Client: The target is a TIGR02444 family protein from Pseudoalteromonas, possibly a single domain of it: MPNSINSATFWQFSLKFYSDSKVAETLLHWQNHHHKNVNVCLLLLYLNQQHFELSSSHLTELINTLGPFNLTFTQPLRTLRIQLKQHSDLPHYQAMRTQLLATELQFEQQEQQLLIDKLIEFKLGSTSTPDNLSLYINKDLQCAKTDLNQTLLQLKQSAE

The starting design is a 70-residue minibinder: MSSSSEFDGLSLEEQKEMFRRFIKEAGKEVGEDFGEAALAEFESKPIKSPEDLLIPMRAFLDDYEDLRDQ

Folding the sequences together gives this model.
Amino acid sequence: MPNSINSATFWQFSLKFYSDSKVAETLLHWQNHHHKNVNVCLLLLYLNQQHFELSSSHLTELINTLGPFNLTFTQPLRTLRIQLKQHSDLPHYQAMRTQLLATELQFEQQEQQLLIDKLIEFKLGSTSTPDNLSLYINKDLQCAKTDLNQTLLQLKQSAE
Amino acid sequence: MSSSSEFDGLSLEEQKEMFRRFIKEAGKEVGEDFGEAALAEFESKPIKSPEDLLIPMRAFLDDYEDLRDQ
Repeated sequence: MPNSINSATFWQFSLKFYSDSKVAETLLHWQNHHHKNVNVCLLLLYLNQQHFELSSSHLTELINTLGPFNLTFTQPLRTLRIQLKQHSDLPHYQAMRTQLLATELQFEQQEQQLLIDKLIEFKLGSTSTPDNLSLYINKDLQCAKTDLNQTLLQLKQSAE
Repeated sequence: MSSSSEFDGLSLEEQKEMFRRFIKEAGKEVGEDFGEAALAEFESKPIKSPEDLLIPMRAFLDDYEDLRDQ
């Protein structure tokens, strides 16, 4: 794997990508309503930008490496934060929400590290126009895919 | 721009400006009062690194999603 593919550059890509409101809305909608892991989606988009191509078996290994941490920590914390919204009139609500969000972001950074640690074990092929997101996105979600590809192109141009 | 070379991409100020534009566009969609309040909240925060953007961004996105689902 090239030295440019690491946790730091992946996280920086994620920050830039979230700055596009349509991308952010789409990814969070997929997470909240379609059980898609946002970090997996971001990794697949990141690899598109880096011109690397995954196989279906690579994707399965990536998802499996996340499973234990995601189920034990990230999902339960996210559920707790969502439940807390039903009590938003509590005097310390904003402080509690802020700390839960901060912890959730730390868990997501750990998930990105797990993904990168697994990814560097692979020997990936290169191509000029990979479409790794298609490995993960089912028919119900394909209509939003075109918007994400256009956004990815815009982010690549802005980074240059 | 020496700051952009640290991350091979957008500077911190460029990232902040992108988020400001996002807040303004969201306000046009779901309500100008929401957009104005969210922008004022963002401007009140001491943002010294890209990591300092994360909590404001996630809090904003969480509120924005709730308003759009109404």

How does it sit?

Consultant: Every structure and binding outcome here is computed, not measured. The binder's third helix supplies most of the interface. Its L54, I55, M57 and L61 lie against a largely hydrophobic target surface that includes W11, L15, Y18, L28 and A102. Its R58 pairs with the target's E104 and E108, while D62, D63 and D66 meet a basic cluster of target residues, R81, K85 and R97. The binder's first helix rests alongside, on the target's K16, S19 and S21.

Client: The binder's D62 forms salt bridges with all three residues of that cluster. Is the D62E variant predicted to bind more tightly than the starting design?

Consultant: No, less tightly. E62 keeps the bridge to target R81, but has only a backbone hydrogen bond with K85 and loses R97. The charge is unchanged, so the extra methylene probably carries the carboxylate past the spot where it can serve all three.

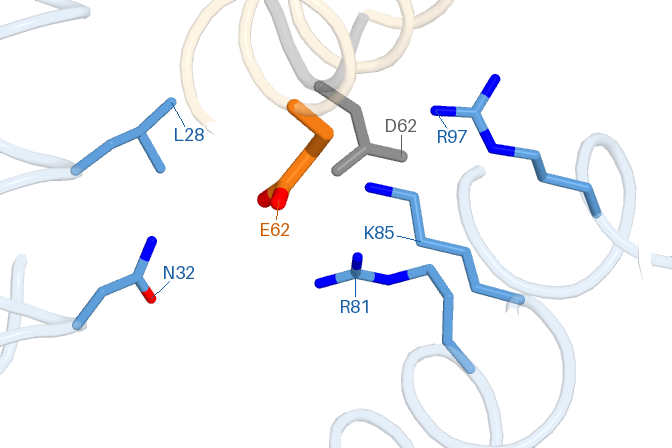
The binder's D62E change near target R81, K85 and R97, with the old side chain gray, the new one orange and target residues blue. Only one of the repeated predictions is pictured each time, with dashes for its possible hydrogen bonds; the text goes by what most predictions agree on, which may be fewer bonds.

Client: D8, in a binder loop, grazes the target's K16 and A159. Can you tell me whether D8G improves or worsens predicted binding?

Consultant: Neither; it looks neutral. The pose shifts, G8 brushes target K16, L155 and S158, and binder E65 gains a hydrogen bond to target H33. The aspartate seems to contribute little, and the starting design remains the incumbent.

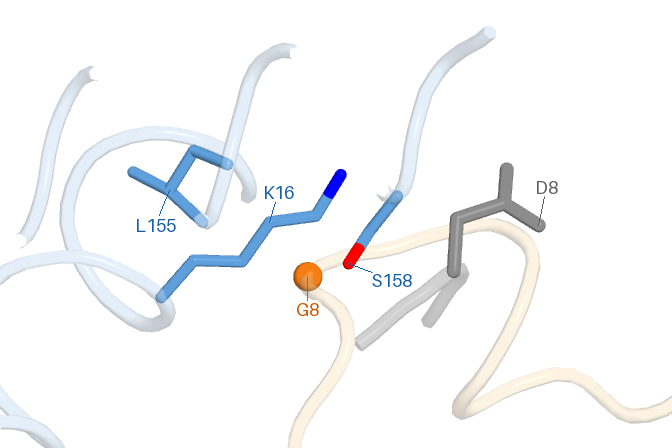
D8G near target K16, L155 and S158, with the old binder laid onto the new pose.

Client: Binder L54 rests on the target's W11 and L15. How is predicted binding affected by L54A?

Consultant: It isn't, really, so leucine stays. A54 touches target L105 instead, binder I55 also reaches L105, and binder Q15 meets target K16. Those new contacts may offset the loss of the larger side chain.

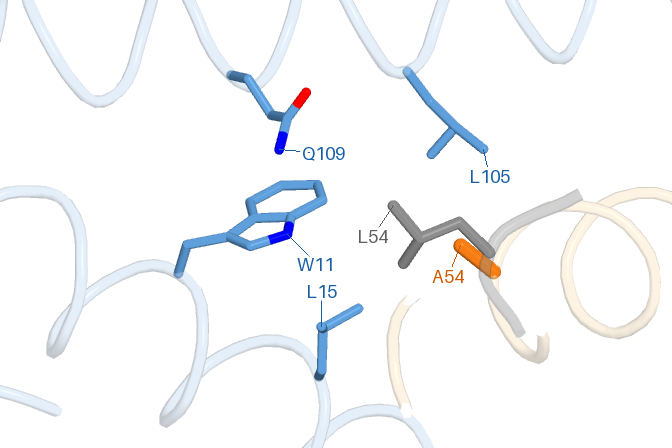
L54A with target W11, L15, L105 and Q109.

Client: M18, on the binder's first helix, lies against target S19. Would the M18L variant be expected to bind less well than the incumbent?

Consultant: No, comparable binding is expected. L18 only skims S19, which suggests that the methionine's closer contact is worth little. The change is not kept.

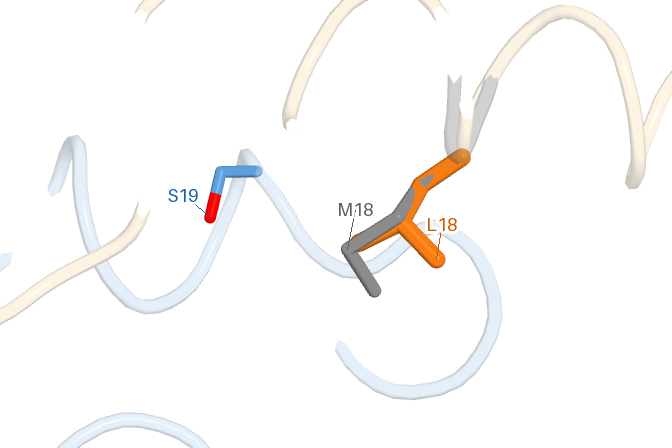
M18L beside target S19, with the old binder laid onto the new pose.

Client: Binder R58 bridges to target E104 and E108 and touches L105, but also sits near the like-charged R78 and R81. Is the R58Q variant expected to bind more tightly?

Consultant: No, less tightly. Q58 lies against target L101 and L105 with neither salt bridge, and binder M57 loses contact with target Y18. Pairing with the two glutamates apparently outweighs any repulsion from the nearby arginines.

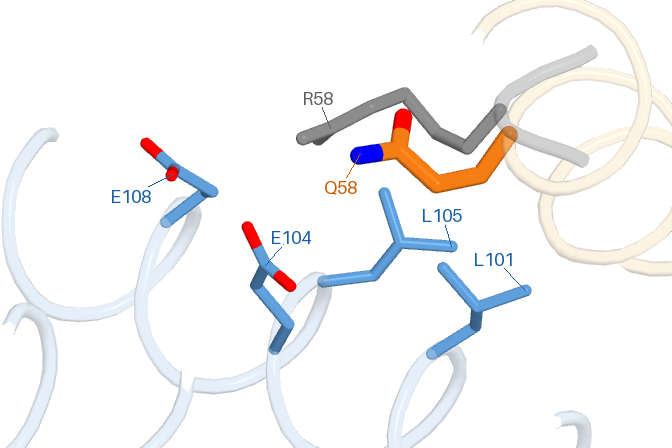
R58Q with target L101, E104, L105 and E108.

Client: Binder F22 leans on target S21. Does F22I improve or worsen binding in the model?

Consultant: It worsens it. I22 touches more target residues, S19, D20 and S21, so lost contacts are not the explanation. A flat ring may fit this polar edge better, or the beta-branched isoleucine may sit less comfortably in the binder's helix.

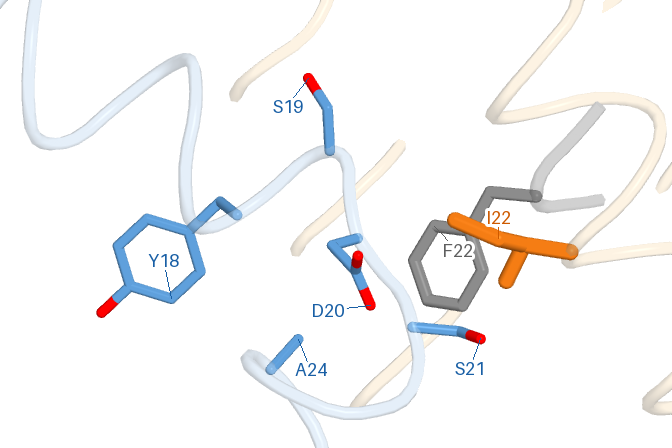
F22I with target Y18, S19, D20, S21 and A24.

Client: Binder L10 sits against target K16. How is predicted binding affected by L10Q?

Consultant: Positively, and this variant becomes the incumbent. Q10 leaves K16 and just brushes target S19, so no new bond accounts for the gain. Possibly a polar side chain is more at home than leucine on this rim of the interface.

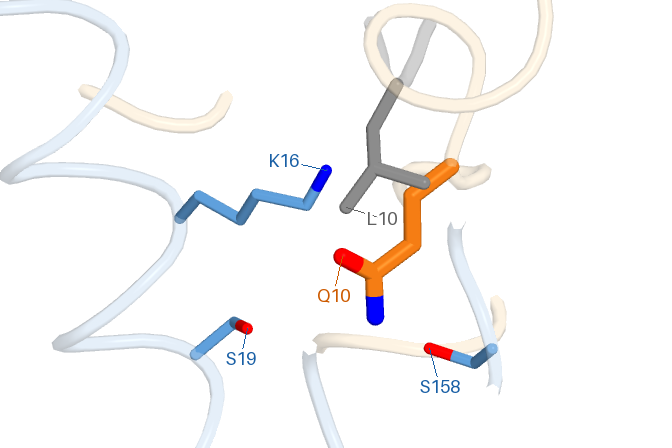
L10Q with target K16, S19 and S158.

Client: In the new incumbent, binder L54 touches target W11, L15 and Y18. Would weaker binding be expected from L54H?

Consultant: Yes, weaker binding is predicted. H54 keeps W11 and L15 and trades Y18 for L105, but the pose shifts, and binder F22 and L61 both lose target E25. Since alanine is tolerated here, the likely trouble is fitting a rigid, polar ring into a hydrophobic patch.

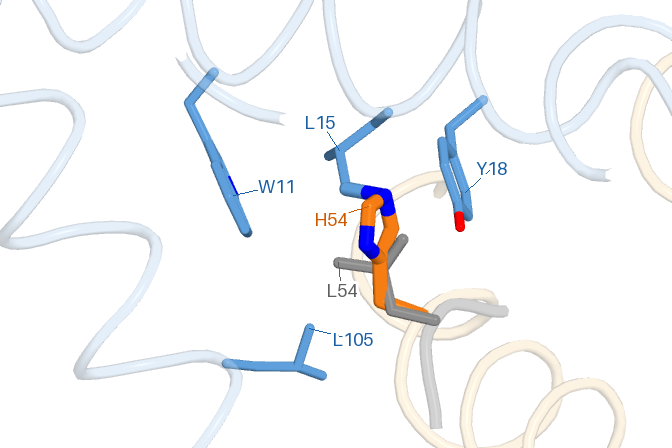
L54H with target W11, L15, Y18 and L105.

Client: Binder I55 nestles against target L101 and A102. Is the I55K variant predicted to bind more tightly than the incumbent?

Consultant: No, far less tightly. K55 touches target A102 and L105, and binder D69 gains a hydrogen bond to target H33. The lysine finds no acidic partner, though, and the cost of placing a charge against this nonpolar surface probably dominates.

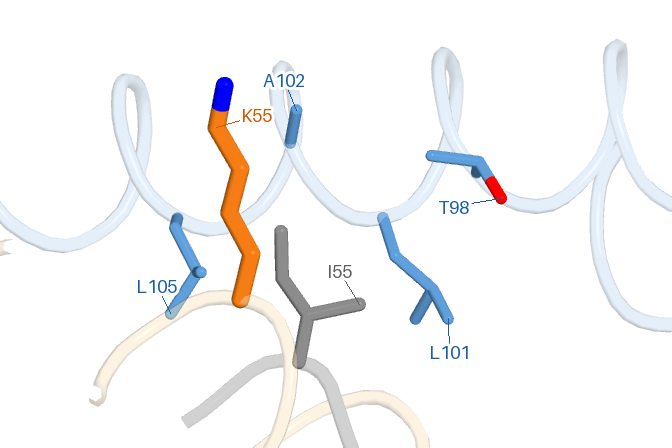
I55K with target T98, L101, A102 and L105.

Client: Binder E51 lies against target L15. Can you tell me whether E51L improves or worsens predicted binding?

Consultant: It worsens it. L51 makes only glancing contact with target W11 and L15, although binder D62 gains packing against target K85. Leucine might seem a natural partner for W11 and L15, but it appears to lose the glutamate's solubility without gaining a snug fit.

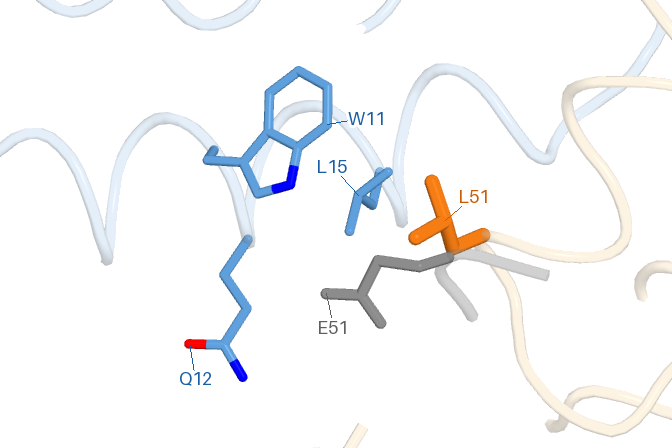
E51L with target W11, Q12 and L15.

Client: In the incumbent, binder R58 hydrogen-bonds to target Y18, touches L28 and bridges to E104 and E108. How does R58L affect modelled binding?

Consultant: Negatively. L58 fits against target Y18, L28 and L105, but the hydrogen bond and both bridges are gone. With glutamine also faring worse, the inference is that this site needs the positive charge, and neither a polar nor a hydrophobic substitute replaces it.

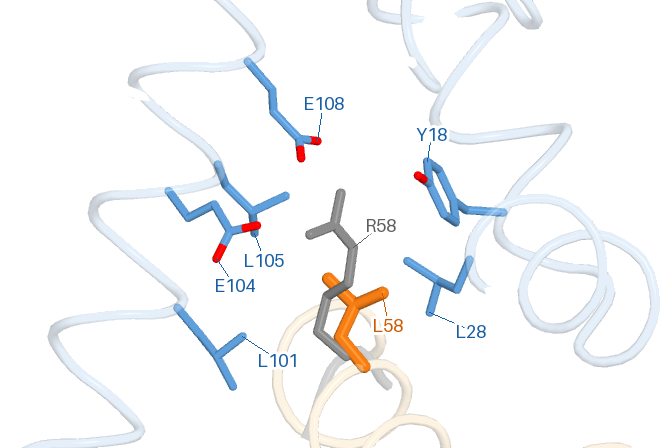
R58L with target Y18, L28, L101, E104, L105 and E108.

Client: Q15, on the binder's first helix, touches target S19. Would the Q15R variant be expected to bind less well?

Consultant: No, better binding is predicted, and R15 is carried forward alongside Q10. The arginine keeps the contact with S19 and adds a hydrogen bond to it, while binder E51 gains one to target W11. These added bonds may contribute, as may the new positive charge.

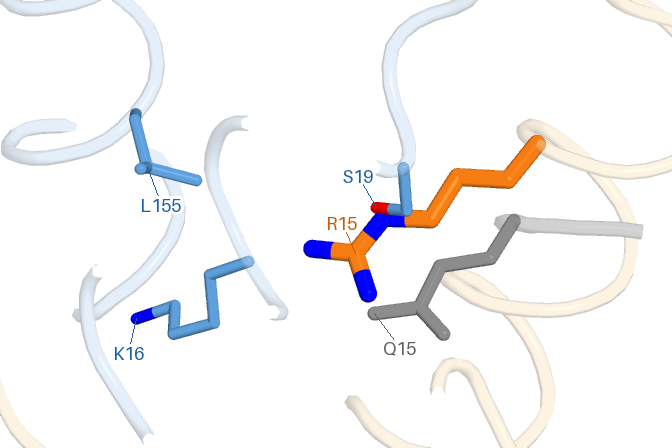
Q15R with target K16, S19 and L155.

Client: Starting from that arginine, with its packing and hydrogen bond to target S19, is the R15E variant expected to bind more tightly?

Consultant: No, less tightly. E15 makes the same kinds of contact with S19, so the hydrogen bond alone cannot explain the preference for arginine. Its charge or longer reach may matter, perhaps because the target's acidic D20 comes right after S19.

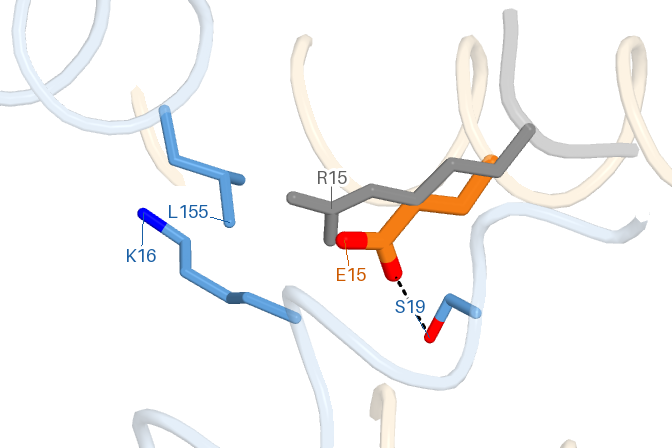
R15E with target K16, S19 and L155.

Client: F7, in a binder loop, has no lasting contact with the target. Does F7L improve or worsen predicted binding?

Consultant: Neither; it looks neutral. L7 brushes target K16 and S19, presumably too lightly to matter, and the incumbent keeps its phenylalanine.

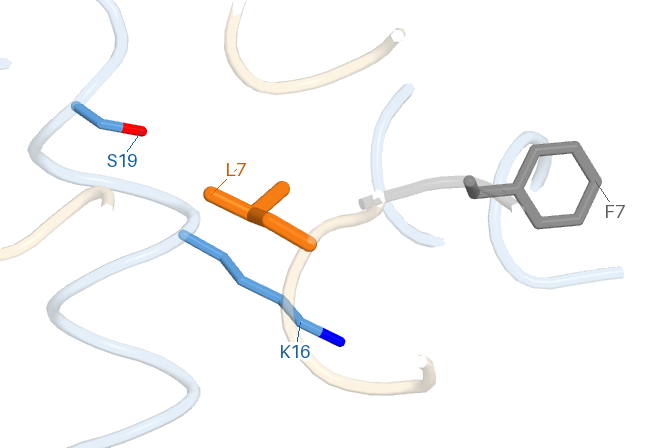
F7L near target K16 and S19, with the old binder laid onto the new pose.

Client: Binder F19 just grazes target S21. How is predicted binding affected by F19Y?

Consultant: Negatively. Y19 settles against target S19, and binder R15 gains contact with target K16. However, the binder's I55, M57 and L61 lose their contacts with the target's L105, S19 and E25, respectively. Accommodating the hydroxyl may disturb how the third helix seats.

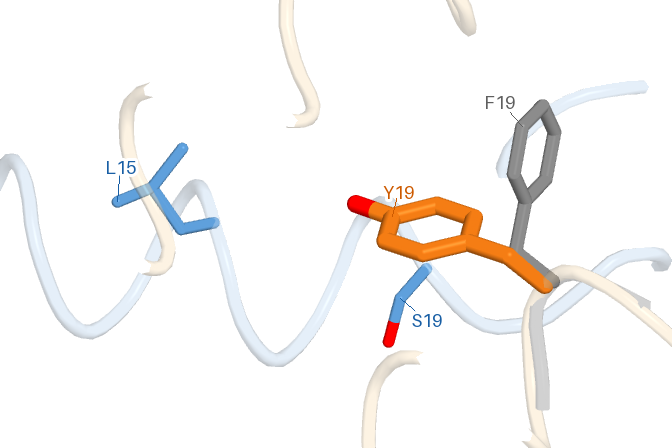
F19Y with target L15 and S19.

Client: P50, near the start of the binder's third helix, makes no consistent target contact. Would weaker binding be predicted for P50L?

Consultant: No, better binding is expected, and this becomes the incumbent. L50 reaches target L15 and K16, probably extending the hydrophobic contact made by binder L54. That seems to outweigh the loss of binder E51's hydrogen bond to target W11.

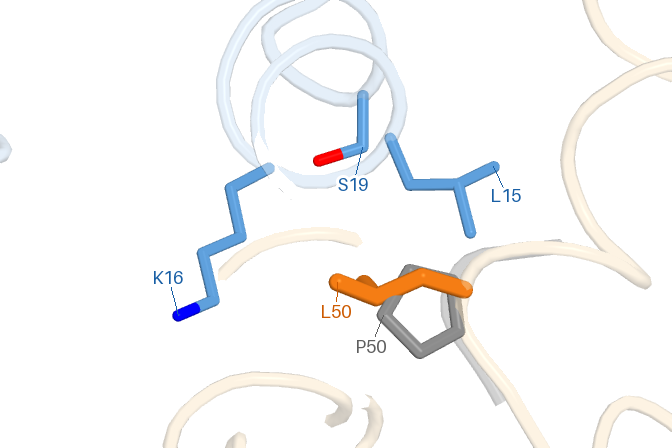
P50L with target L15, K16 and S19.

Client: With L50 in place, binder F7 lightly touches target K16. Is the F7L variant now predicted to bind more tightly than the incumbent?

Consultant: No, just as tightly. L7 holds no lasting target contact, which again suggests a peripheral position. Phenylalanine stays.

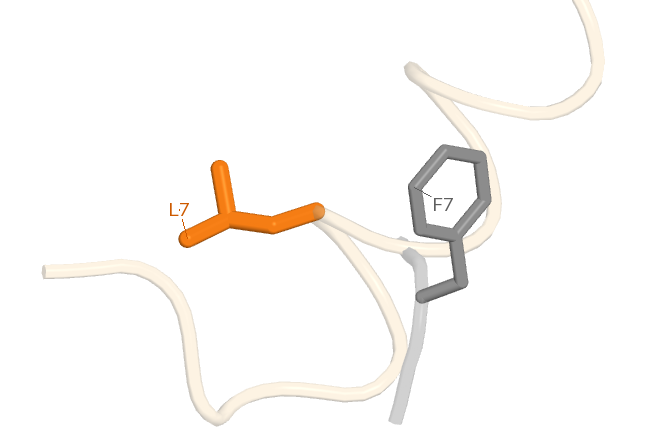
F7L with the old binder laid onto the new pose and no target residue close enough to be drawn.

Client: Which design comes out best overall?

Consultant: The one carrying L10Q, Q15R and P50L. It is predicted to bind far better than the starting design, with a confidently modelled interface. Its sequence is: MSSSSEFDGQSLEERKEMFRRFIKEAGKEVGEDFGEAALAEFESKPIKSLEDLLIPMRAFLDDYEDLRDQ

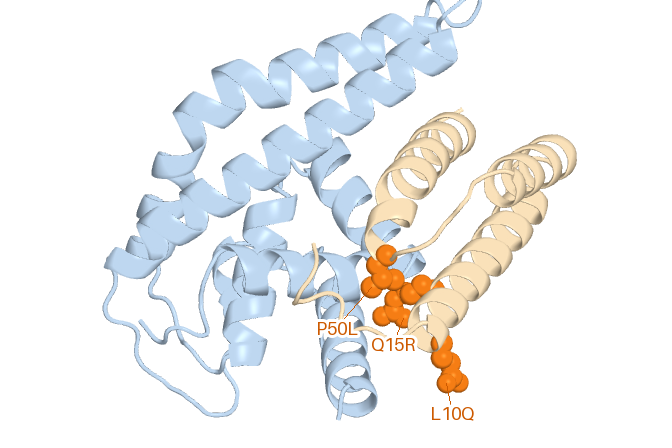
The whole final complex, with the target pale blue, the binder pale orange and the side chains that differ from the start as orange spheres.

Client: So what does this target want from a binder?

Consultant: The predictions favor a helix with a nonpolar face and precisely placed charges. The binder's L50, L54 and I55 cover the target's W11, L15, Y18, L101, A102 and L105. Position 54 tolerates alanine, but histidine there is disfavored, and lysine at 55 strongly so. Binder position 58 does best with arginine, facing target E104 and E108, and 62 with aspartate, whose short side chain engages target R81, K85 and R97 together. The binder's M57, L61, D63, E65, D66 and R68 add further contacts from that helix, though no variant tests them.

On the binder's first helix, the predictions favor glutamine at 10, phenylalanine at 19 and 22, and arginine at 15, which in the final model hydrogen-bonds to target S19 and the backbone of K16 and touches D20. Binder positions 7, 8 and 18 look indifferent to the changes tried. The predictions argue against removing the charge at 58, lengthening the acid at 62, putting glutamate at 15, or swapping the glutamate at 51 for leucine simply because hydrophobic target residues lie nearby.